Substitutions in a nanobody modelled against muconolactone delta-isomerase

The target was muconolactone delta-isomerase from Cyanophyceae.

Target sequence: MQILVIARVKLGIPIEQVLPLITPESVQVWEFYASEQVRQVYYIADMSGAVMLWESESVESVTQELQKLPMVKAGILTCEILPLKSYTGYASLFTQS

Starting nanobody (VHH) sequence, numbered sequentially along the chain: EVQLVESGGGLVQPGGSLRLSCAASGFTFDEYPMSWVRQAPGKGLEWVATIYALGNRADYVDSVKGRFTISRDNAKKSLYLQMNSLRAEDTAVYYCAAHSFFPLPDGEPFYYRGQGTLVTVSS

The predicted pose of the binder on its target:
């Protein structure tokens, strides 16, 4: 199933704690993408965070995999994890006789 | 060359107001979250406020919330801090900082900080 992850930087984190993690974070995001666990990655336009679309069997699996991210391990990011269902709201528009 | 130049510091009485400005040049200003950080005499750096790249969201340390307002003008490449109801404990050198939590295009650095402007709150 598809699972949306919204990751944002926590308030008040000293930038000196973030700087050494930026490149290792990008390496791990690449590994998720190259292994087809993450299909799309975007920055939030205000540069406060990122959004990832996961292909996974469960929220529990995604939660566990997110711990591989250096910024998650360091307690720098908060993640909101939203399991998704297919949109079917327009299907009834086309079920006429 | 990257420059962040703070101004507007000075001596003010408790309860007074100051407005700090920071002029930025030499980098893509509108792609960076911007922060004010301060350093009181003999103390470490303290984060004061952050305004995100679009200018529509800001976060503050609790001790200044309701008294300080951070703002930015991306067209003028400028950052501001309106400081009201100043207290003696607000005495510090205030630094303008640009930072990113991600790699940026063209290898732009993740962090810049200005040289600071002194704010003294004293009766």
């Amino acid at each position: 199933m598809q699972i949306l992850v919204i990751a944002r930087v926590k308030l008040g984190i000293p930038i000196e704690q973030v700087l050494p993690l930026i490149t290792p974070e990008s390496v791990q995001v690449w590994e998720f993408y190259a292994s087809e666990q993450v299909r799309q990655v975007y920055y939030i336009a205000d540069m406060s965070g990122a959004v990832m679309l996961w292909e996974s069997e469960s929220v529990e699996s995604v939660t566990q995999e997110l711990q591989k991210l250096p910024m998650v391990k360091a307690g720098i990011l908060t993640c909101e994890i939203l399991p998704l269902k297919s949109y079917t709201g327009y299907a009834s528009l086309f079920t006429q006789s | 060359e990257v420059q962040l130049v703070e101004s507007g510091g000075g001596l003010v009485q408790p309860g007074g107001s100051l407005r700090l400005s920071c002029a930025a040049s030499g980098f893509t200003f509108d792609e960076y979250p911007m922060s004010w950080v301060r350093q009181a005499p003999g103390k470490g750096l303290e984060w004061v406020a952050t305004i995100y790249a679009l200018g529509n969201r800001a976060d503050y340390v609790d001790s200044v919330k309701g008294r300080f307002t951070i703002s930015r003008d991306n067209a003028k490449k400028s950052l501001y801090l309106q400081m009201n109801s100043l207290r003696a404990e607000d005495t510090a050198v205030y630094y303008c900082a640009a930072h990113s939590f991600f790699p940026l295009p063209d290898g732009e650095p993740f962090y810049y900080r200005g040289q600071g402007t002194l704010v003294t709150v004293s009766s």

All structures and binding outcomes described here were computed from models of the complex, and none was measured.

1. Changing binder phenylalanine 110 to serine left an about equally good predicted binder. In the starting design, this CDR3 ring lay against Leu19 and Ile22 on a helical stretch of the target, whereas serine scarcely reached them. A large hydrophobic side chain therefore seemed dispensable here. The starting design remained the incumbent, the best design so far.

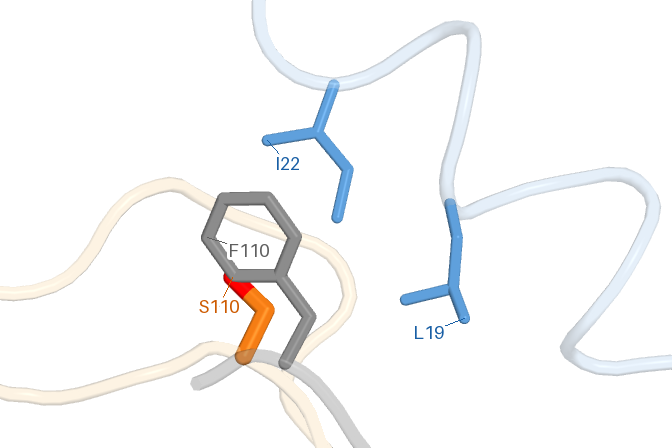
Phenylalanine 110 to serine beside target Leu19 and Ile22, with the old side chain gray, the new one orange and target residues blue. In every panel, a dashed line is a polar contact in that particular model; the text goes by what most predictions agree on, which may be fewer bonds.

2. The candidate changing tyrosine 111 to arginine looked like a step backward in the predictions. The CDR3 tyrosine had covered target Ile15 and Leu19. Arginine found no lasting contact, and binder Phe110 also lost its hold on Leu19. A flexible, charged side chain was probably a poor match for this aliphatic surface, and tyrosine was kept.

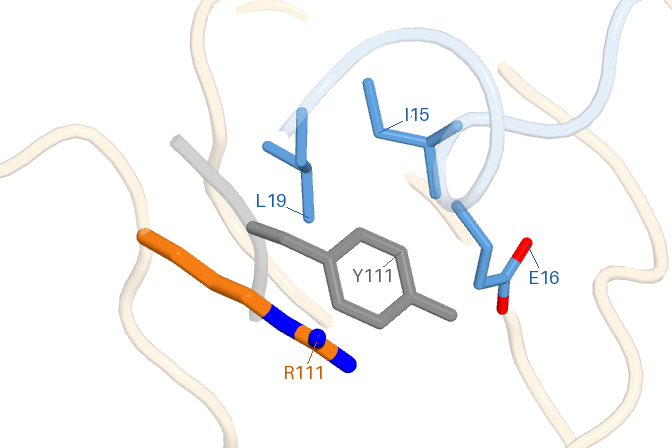
Tyrosine 111 to arginine, with target Ile15, Glu16 and Leu19.

3. Predicted binding after changing tyrosine 111 to glycine was worse than that of the incumbent. Without a side chain, the position only grazed target Ile15 and Leu19. A new salt bridge between binder Arg113 and target Glu16 apparently did not compensate. Together with the arginine result, this suggested that the tyrosine's packing was useful, and it stayed.

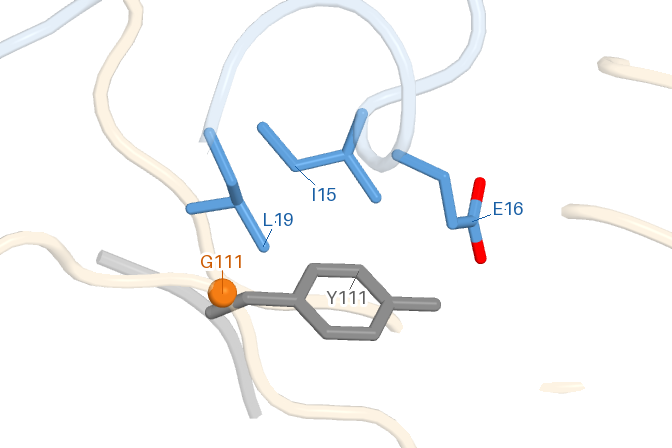
Tyrosine 111 to glycine, with target Ile15, Glu16 and Leu19.

4. Changing proline 103 to asparagine and phenylalanine 110 to valine, both in CDR3, gave a stronger predicted binder. Asn103 preserved proline's contact with target Ile22 and the backbone hydrogen bond to Tyr43, while adding a hydrogen bond to Ser26. Val110 still met target Ile22 but no longer Leu19. Pairing an amide with a hydroxyl plausibly helped, although neither substitution was tested alone. Both were carried forward in the new incumbent.

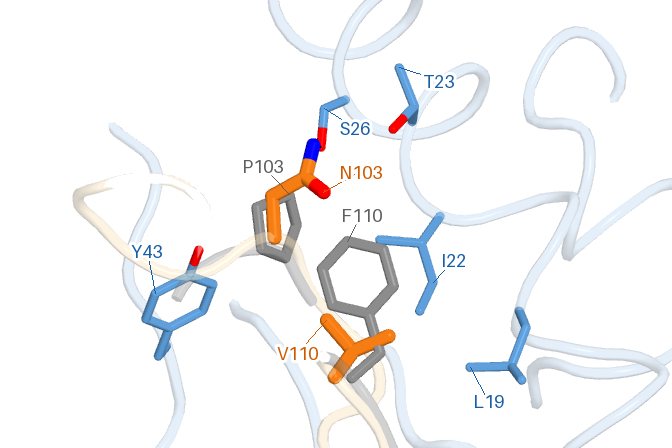
Proline 103 to asparagine and phenylalanine 110 to valine, with target Leu19, Ile22, Thr23, Ser26 and Tyr43.

5. The candidate combining leucine 54 to isoleucine with arginine 57 to lysine appeared to be a setback for modelled binding. In CDR2, Ile54 rested on target Ala45 and Asp46 as leucine had, and Lys57 still placed a positive charge near target Arg8. These unchanged contacts did not explain the decline, and neither substitution was kept.

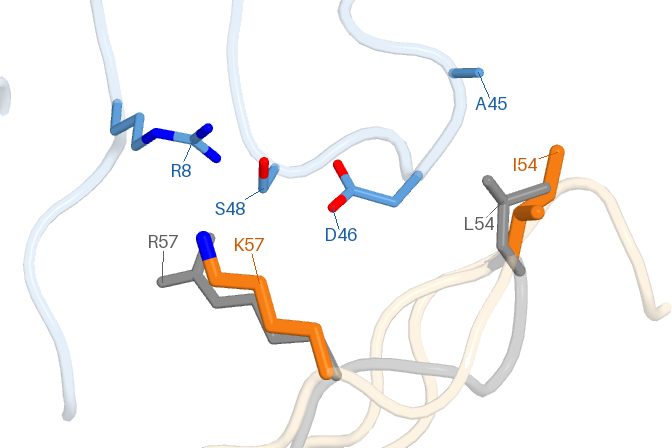
Leucine 54 to isoleucine and arginine 57 to lysine, with target Arg8, Ala45, Asp46 and Ser48.

6. Computed binding after changing aspartate 59 to isoleucine fell below that of the incumbent. Either residue at this CDR2 position lay against Leu11 in a target loop. A hydrophobic side chain might seem the natural partner for leucine, but it brought no new interaction, and the contacts left the loss unexplained. Aspartate was retained.

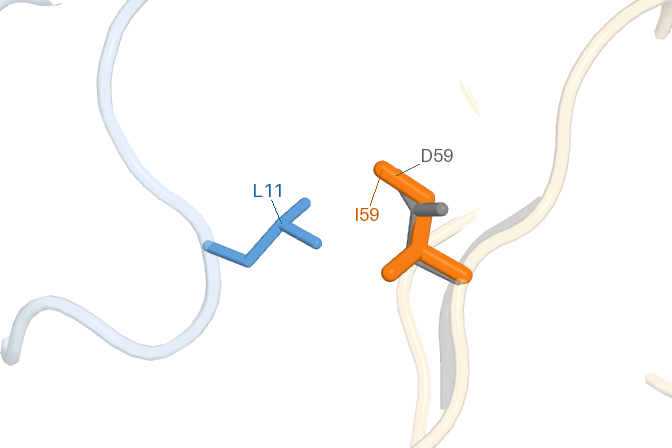
Aspartate 59 to isoleucine, with target Leu11.

7. Changing leucine 54 to glutamate left a weaker predicted binder. Glutamate occupied the same place against target Ala45 and Asp46. A carboxylate beside Asp46 may have been unfavorable, although charge could not account for the earlier decline of the candidate containing Ile54. Leucine may simply have fitted this loop better, and it was kept.

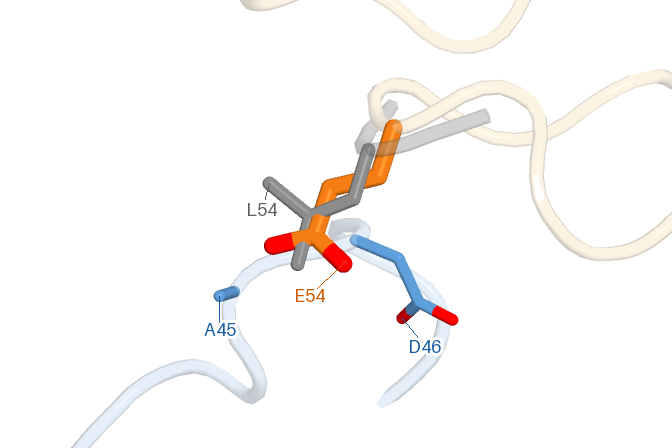
Leucine 54 to glutamate, with target Ala45 and Asp46.

8. The candidate combining tyrosine 52 to proline with phenylalanine 101 to arginine looked like a large step backward in the predictions. In the incumbent, CDR2 Tyr52 met target Asp46 and Ser48, and CDR3 Phe101 met Val9, Ile15 and Val18. The candidate could not be placed reliably on the target, so its contacts were unknown. Proline might have distorted CDR2, or arginine might have brought charge into nonpolar surroundings. Both were discarded.

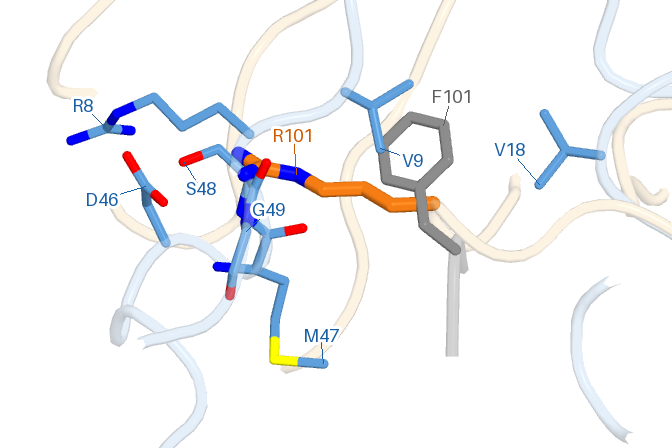
Phenylalanine 101 to arginine, superimposed on the earlier design's pose, with target Arg8, Val9, Val18 and Asp46 to Gly49.

9. Predicted binding after changing serine 100 to tryptophan was poorer than the incumbent's. The small CDR3 serine had only brushed target Ile15, Ile22 and Met47, whereas tryptophan pressed against Tyr43 and Met47. Added contact thus brought no benefit, perhaps because the loop accommodated bulk poorly at this position. Serine stayed.

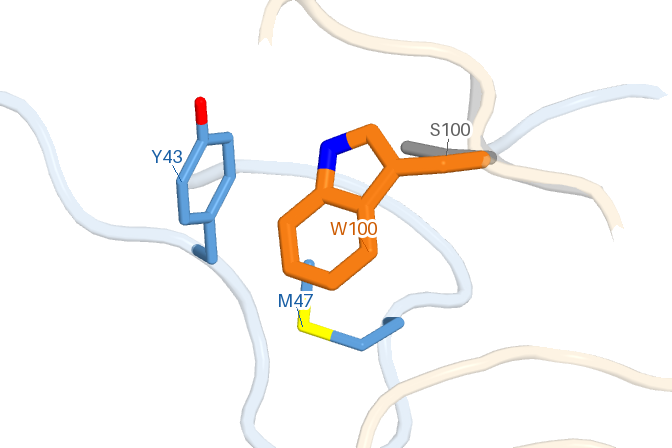
Serine 100 to tryptophan, with target Tyr43 and Met47.

10. Changing histidine 99 to phenylalanine made the nanobody a stronger predicted binder. The CDR3 histidine had touched target Ile15, and phenylalanine reached Val18 as well, suggesting that a nonpolar ring better suited this helical face. Elsewhere, binder Thr50 and Tyr52 gained contact with target Leu11, and binder Arg57 formed a salt bridge with target Asp46. Binder Phe101 and Tyr111 lost contact with target Ile15 and Leu19, respectively. This candidate became the incumbent.

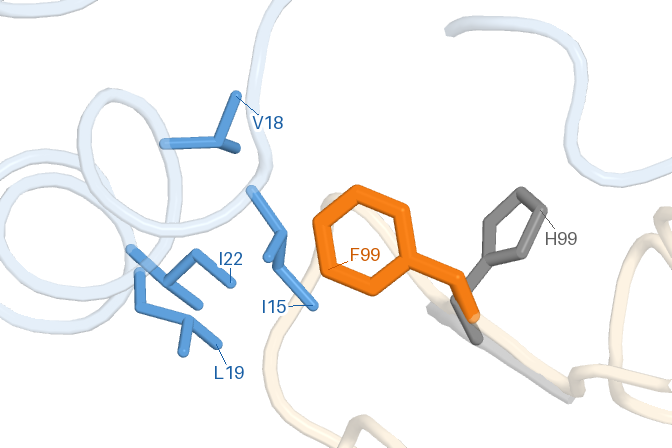
Histidine 99 to phenylalanine, with target Ile15, Val18, Leu19 and Ile22.

11. The candidate changing phenylalanine 101 to isoleucine was predicted to be a step backward. Isoleucine kept target Val9 and Val18 but exchanged Leu11 and Ile76 for Met71. Binder Phe102 gained target Ala50, while the contacts of binder Thr50 and Tyr52 with Leu11 disappeared, as did the Arg57 salt bridge. Since isoleucine is also hydrophobic, its branched shape may have been the difficulty. The incumbent stood.

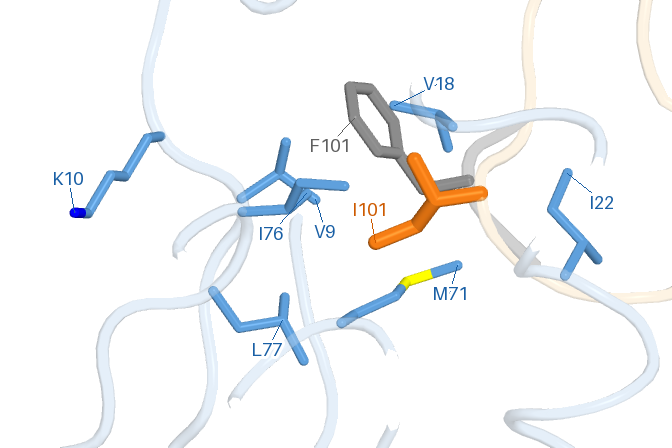
Phenylalanine 101 to isoleucine, with target residues including Val9, Val18, Met71 and Ile76.

12. Modelled binding after changing phenylalanine 101 to tyrosine and asparagine 103 to glycine was worse than the incumbent's. Tyr101 held target Val9 and Val18 but not Leu11 or Ile76. Gly103 gave up the asparagine's packing against target Ile22 and its hydrogen bonds to Thr23, Ser26 and Tyr43. Binder Phe102 gained target Leu77, but the CDR2 contacts acquired with Phe99 were again lost. The missing hydrogen bonds offered a plausible cause, though the pair could not establish it. Neither substitution was kept.

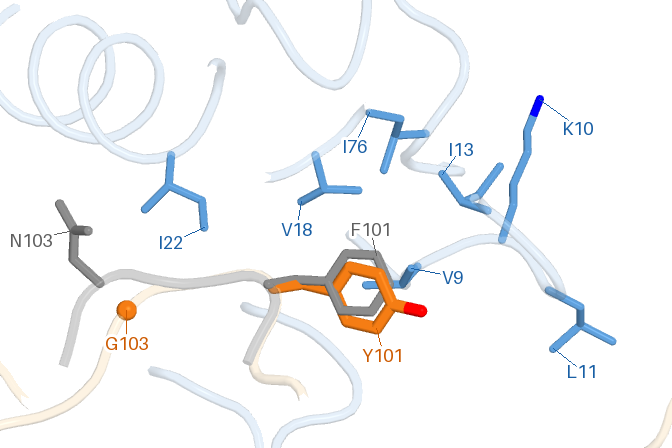
Phenylalanine 101 to tyrosine and asparagine 103 to glycine, with target residues including Val9, Leu11, Val18, Ile22 and Ile76.

13. Changing phenylalanine 101 to glutamine left predicted binding about as good as before. Of the ring's target partners, glutamine retained only Val9, while binder Phe99 gained target Leu19 and binder Phe102 gained Ala50. The same CDR2 contacts vanished as with isoleucine, so their loss alone was unlikely to explain that earlier decline. Position 101 apparently did not require an aromatic ring, but the incumbent was unchanged.

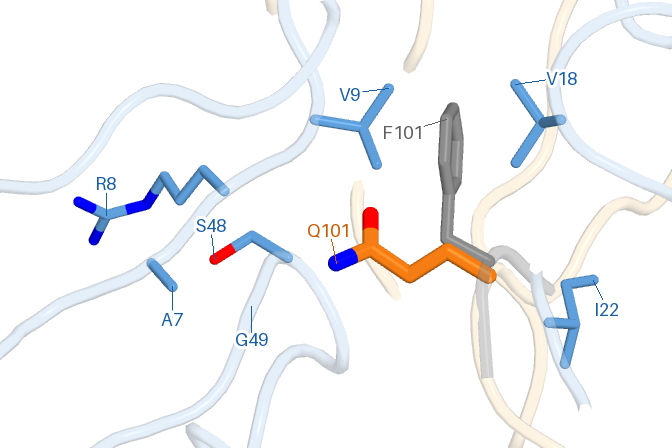
Phenylalanine 101 to glutamine, with target residues including Val9, Val18, Ile22 and Ser48.

14. The candidate combining leucine 54 to phenylalanine with aspartate 59 to threonine looked like a major setback in the predictions. Phe54 still met target Ala45 and Asp46, and Thr59 still met Leu11, but binder Ala53 lost contact with target Met47. The larger ring may have shifted CDR2, although so small a contact change hardly explained so large a decline. Both substitutions were dropped.

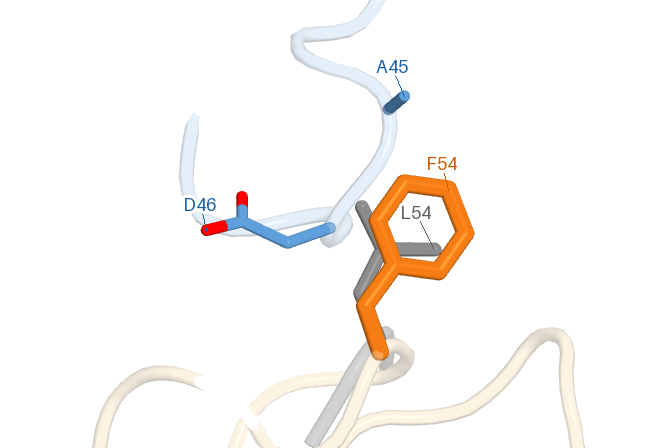
Leucine 54 to phenylalanine, with target Ala45 and Asp46.

15. Predicted binding after changing alanine 53 to leucine and serine 100 to arginine was far worse than the incumbent's. In CDR2, Leu53 preserved the backbone hydrogen bond to target Asp46 and the packing against Asp46 and Met47. Arg100, like serine, hardly reached target Ile22 and Met47. Binder Leu104 gained target Tyr43, but binder Leu54 left Ala45 and Asp46, and the Arg57 salt bridge broke. Added bulk at either position may have unseated CDR2. Neither was retained.

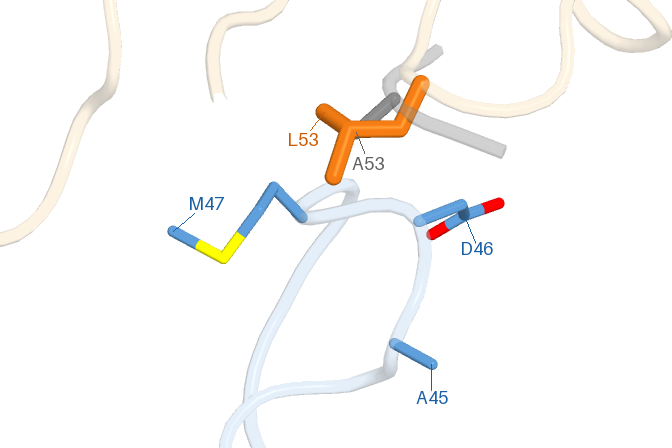
Alanine 53 to leucine, with target Ala45, Asp46 and Met47.

16. Changing phenylalanine 102 to tyrosine produced a weaker predicted binder. This CDR3 ring stayed against target Val9, Tyr43 and Gly49 but lost Met47, and neighboring binder Asn103 lost target Ile22. The added hydroxyl gained no hydrogen bond, which suggested that the site had little use for a polar ring tip. Phenylalanine was kept.

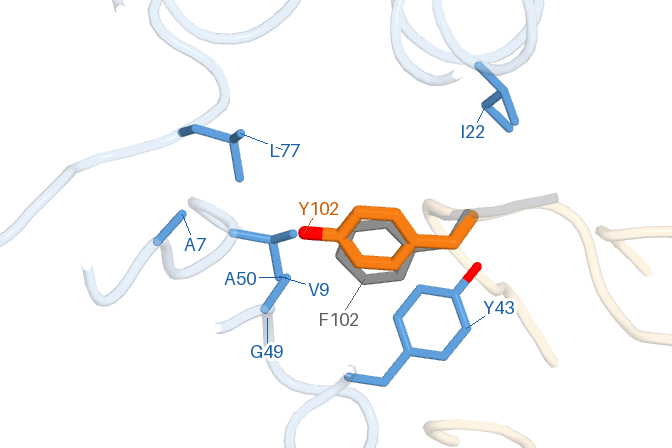
Phenylalanine 102 to tyrosine, with target residues including Val9, Ile22, Tyr43 and Gly49.

17. The candidate changing tyrosine 52 to phenylalanine looked like an improvement in predicted binding. The ring kept target Leu11, Asp46 and Ser48 and now also reached Val9. Binder Asn56 came to rest against target Asp46 and hydrogen bonded to it, and binder Phe99 gained target Leu19. Removing the hydroxyl probably let the ring settle closer to nonpolar side chains. This candidate became the incumbent.

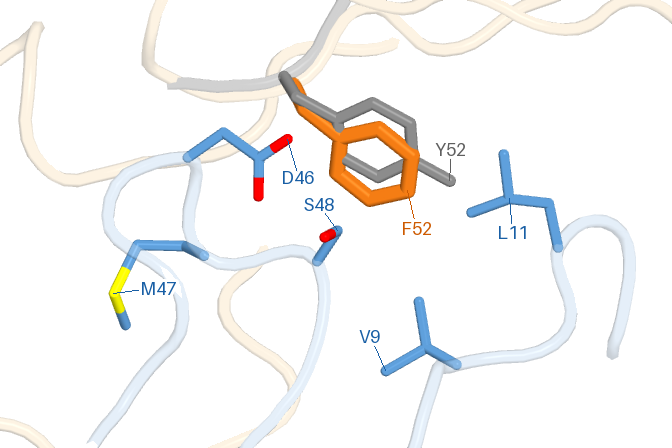
Tyrosine 52 to phenylalanine, with target Val9, Leu11, Asp46, Met47 and Ser48.

18. Computed binding after changing phenylalanine 52 to alanine was far below the incumbent's. Alanine touched only target Asp46, giving up Val9, Leu11 and Ser48. The Arg57 salt bridge also disappeared, and binder Phe99 and Phe101 lost target Leu19 and Leu11, respectively. New contacts from binder Asp59 to Leu11 and binder Phe102 to Met47 did not compensate. The ring appeared to support the surrounding interface, and it was retained.

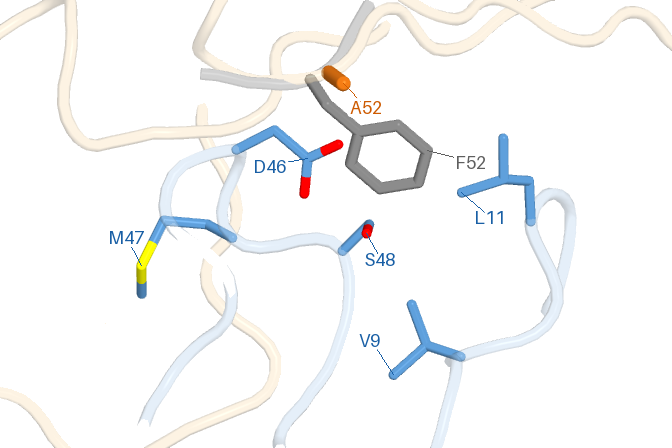
Phenylalanine 52 to alanine, with target Val9, Leu11, Asp46, Met47 and Ser48.

19. Changing phenylalanine 101 to tyrosine, this time alone, left an about equally good predicted binder. Either ring lay against target Val9, Leu11, Val18 and Ile76, so the hydroxyl seemed tolerated. This pointed toward Gly103 as the liability in candidate 12, although the residue at binder position 52 differed between those comparisons. The incumbent kept Phe101.

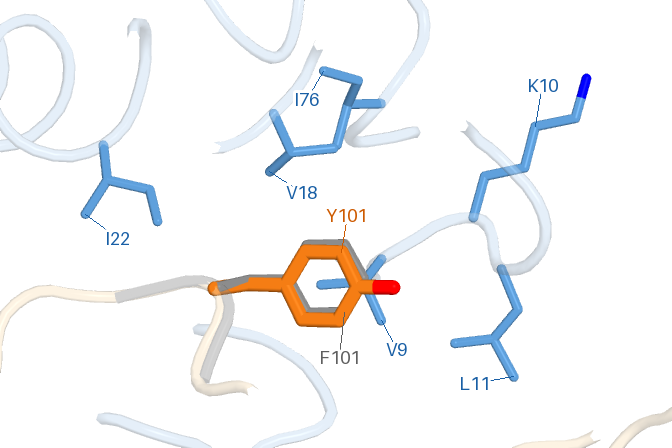
Phenylalanine 101 to tyrosine, with target residues including Val9, Leu11, Val18 and Ile76.

The best design overall was candidate 17, which carried tyrosine 52 to phenylalanine, histidine 99 to phenylalanine, proline 103 to asparagine and phenylalanine 110 to valine. Its predicted binding was far better than that of the starting nanobody, and its interface was modelled with confidence.

Final sequence: EVQLVESGGGLVQPGGSLRLSCAASGFTFDEYPMSWVRQAPGKGLEWVATIFALGNRADYVDSVKGRFTISRDNAKKSLYLQMNSLRAEDTAVYYCAAFSFFNLPDGEPVYYRGQGTLVTVSS

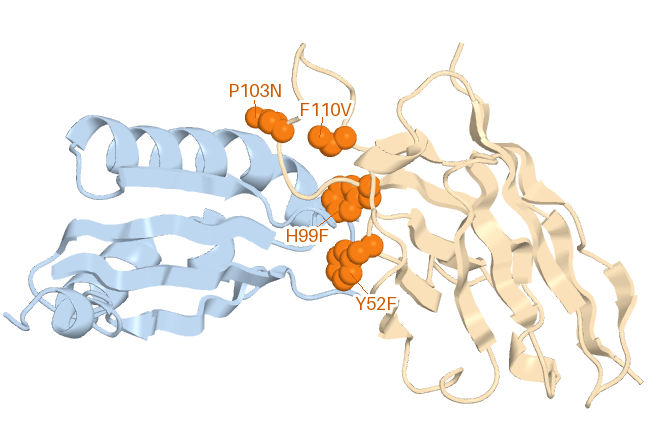
The whole final complex, with the target pale blue, the binder pale orange and side chains that differ from the start as orange spheres.

Against this target, the predictions favored nonpolar aromatic rings at binder positions 52, 99 and 102. Phe52 spanned target Val9, Leu11, Asp46 and Ser48; Phe99 covered the helical face of Ile15, Val18, Leu19 and Ile22; and Phe102 met Val9, Tyr43 and Gly49. They also favored keeping binder Tyr111 against target Ile15. Polar contacts accompanied this packing, with binder Ala53, Asn56 and Arg57 engaging target Asp46, and binder Asn103 hydrogen bonding to target Thr23, Ser26 and Tyr43, although its benefit was never separated from that of Val110. Binder position 110 tolerated smaller residues, and position 101 accepted tyrosine or glutamine but not isoleucine.

The predictions disfavored a ring hydroxyl at binder position 52 or 102, removal of the ring at 52 or 111, and bulk at 100. They also favored leaving Ala53, Leu54, Arg57 and Asp59 alone, since every candidate altering them fared worse, though Ala53 and Arg57 were changed only alongside other substitutions.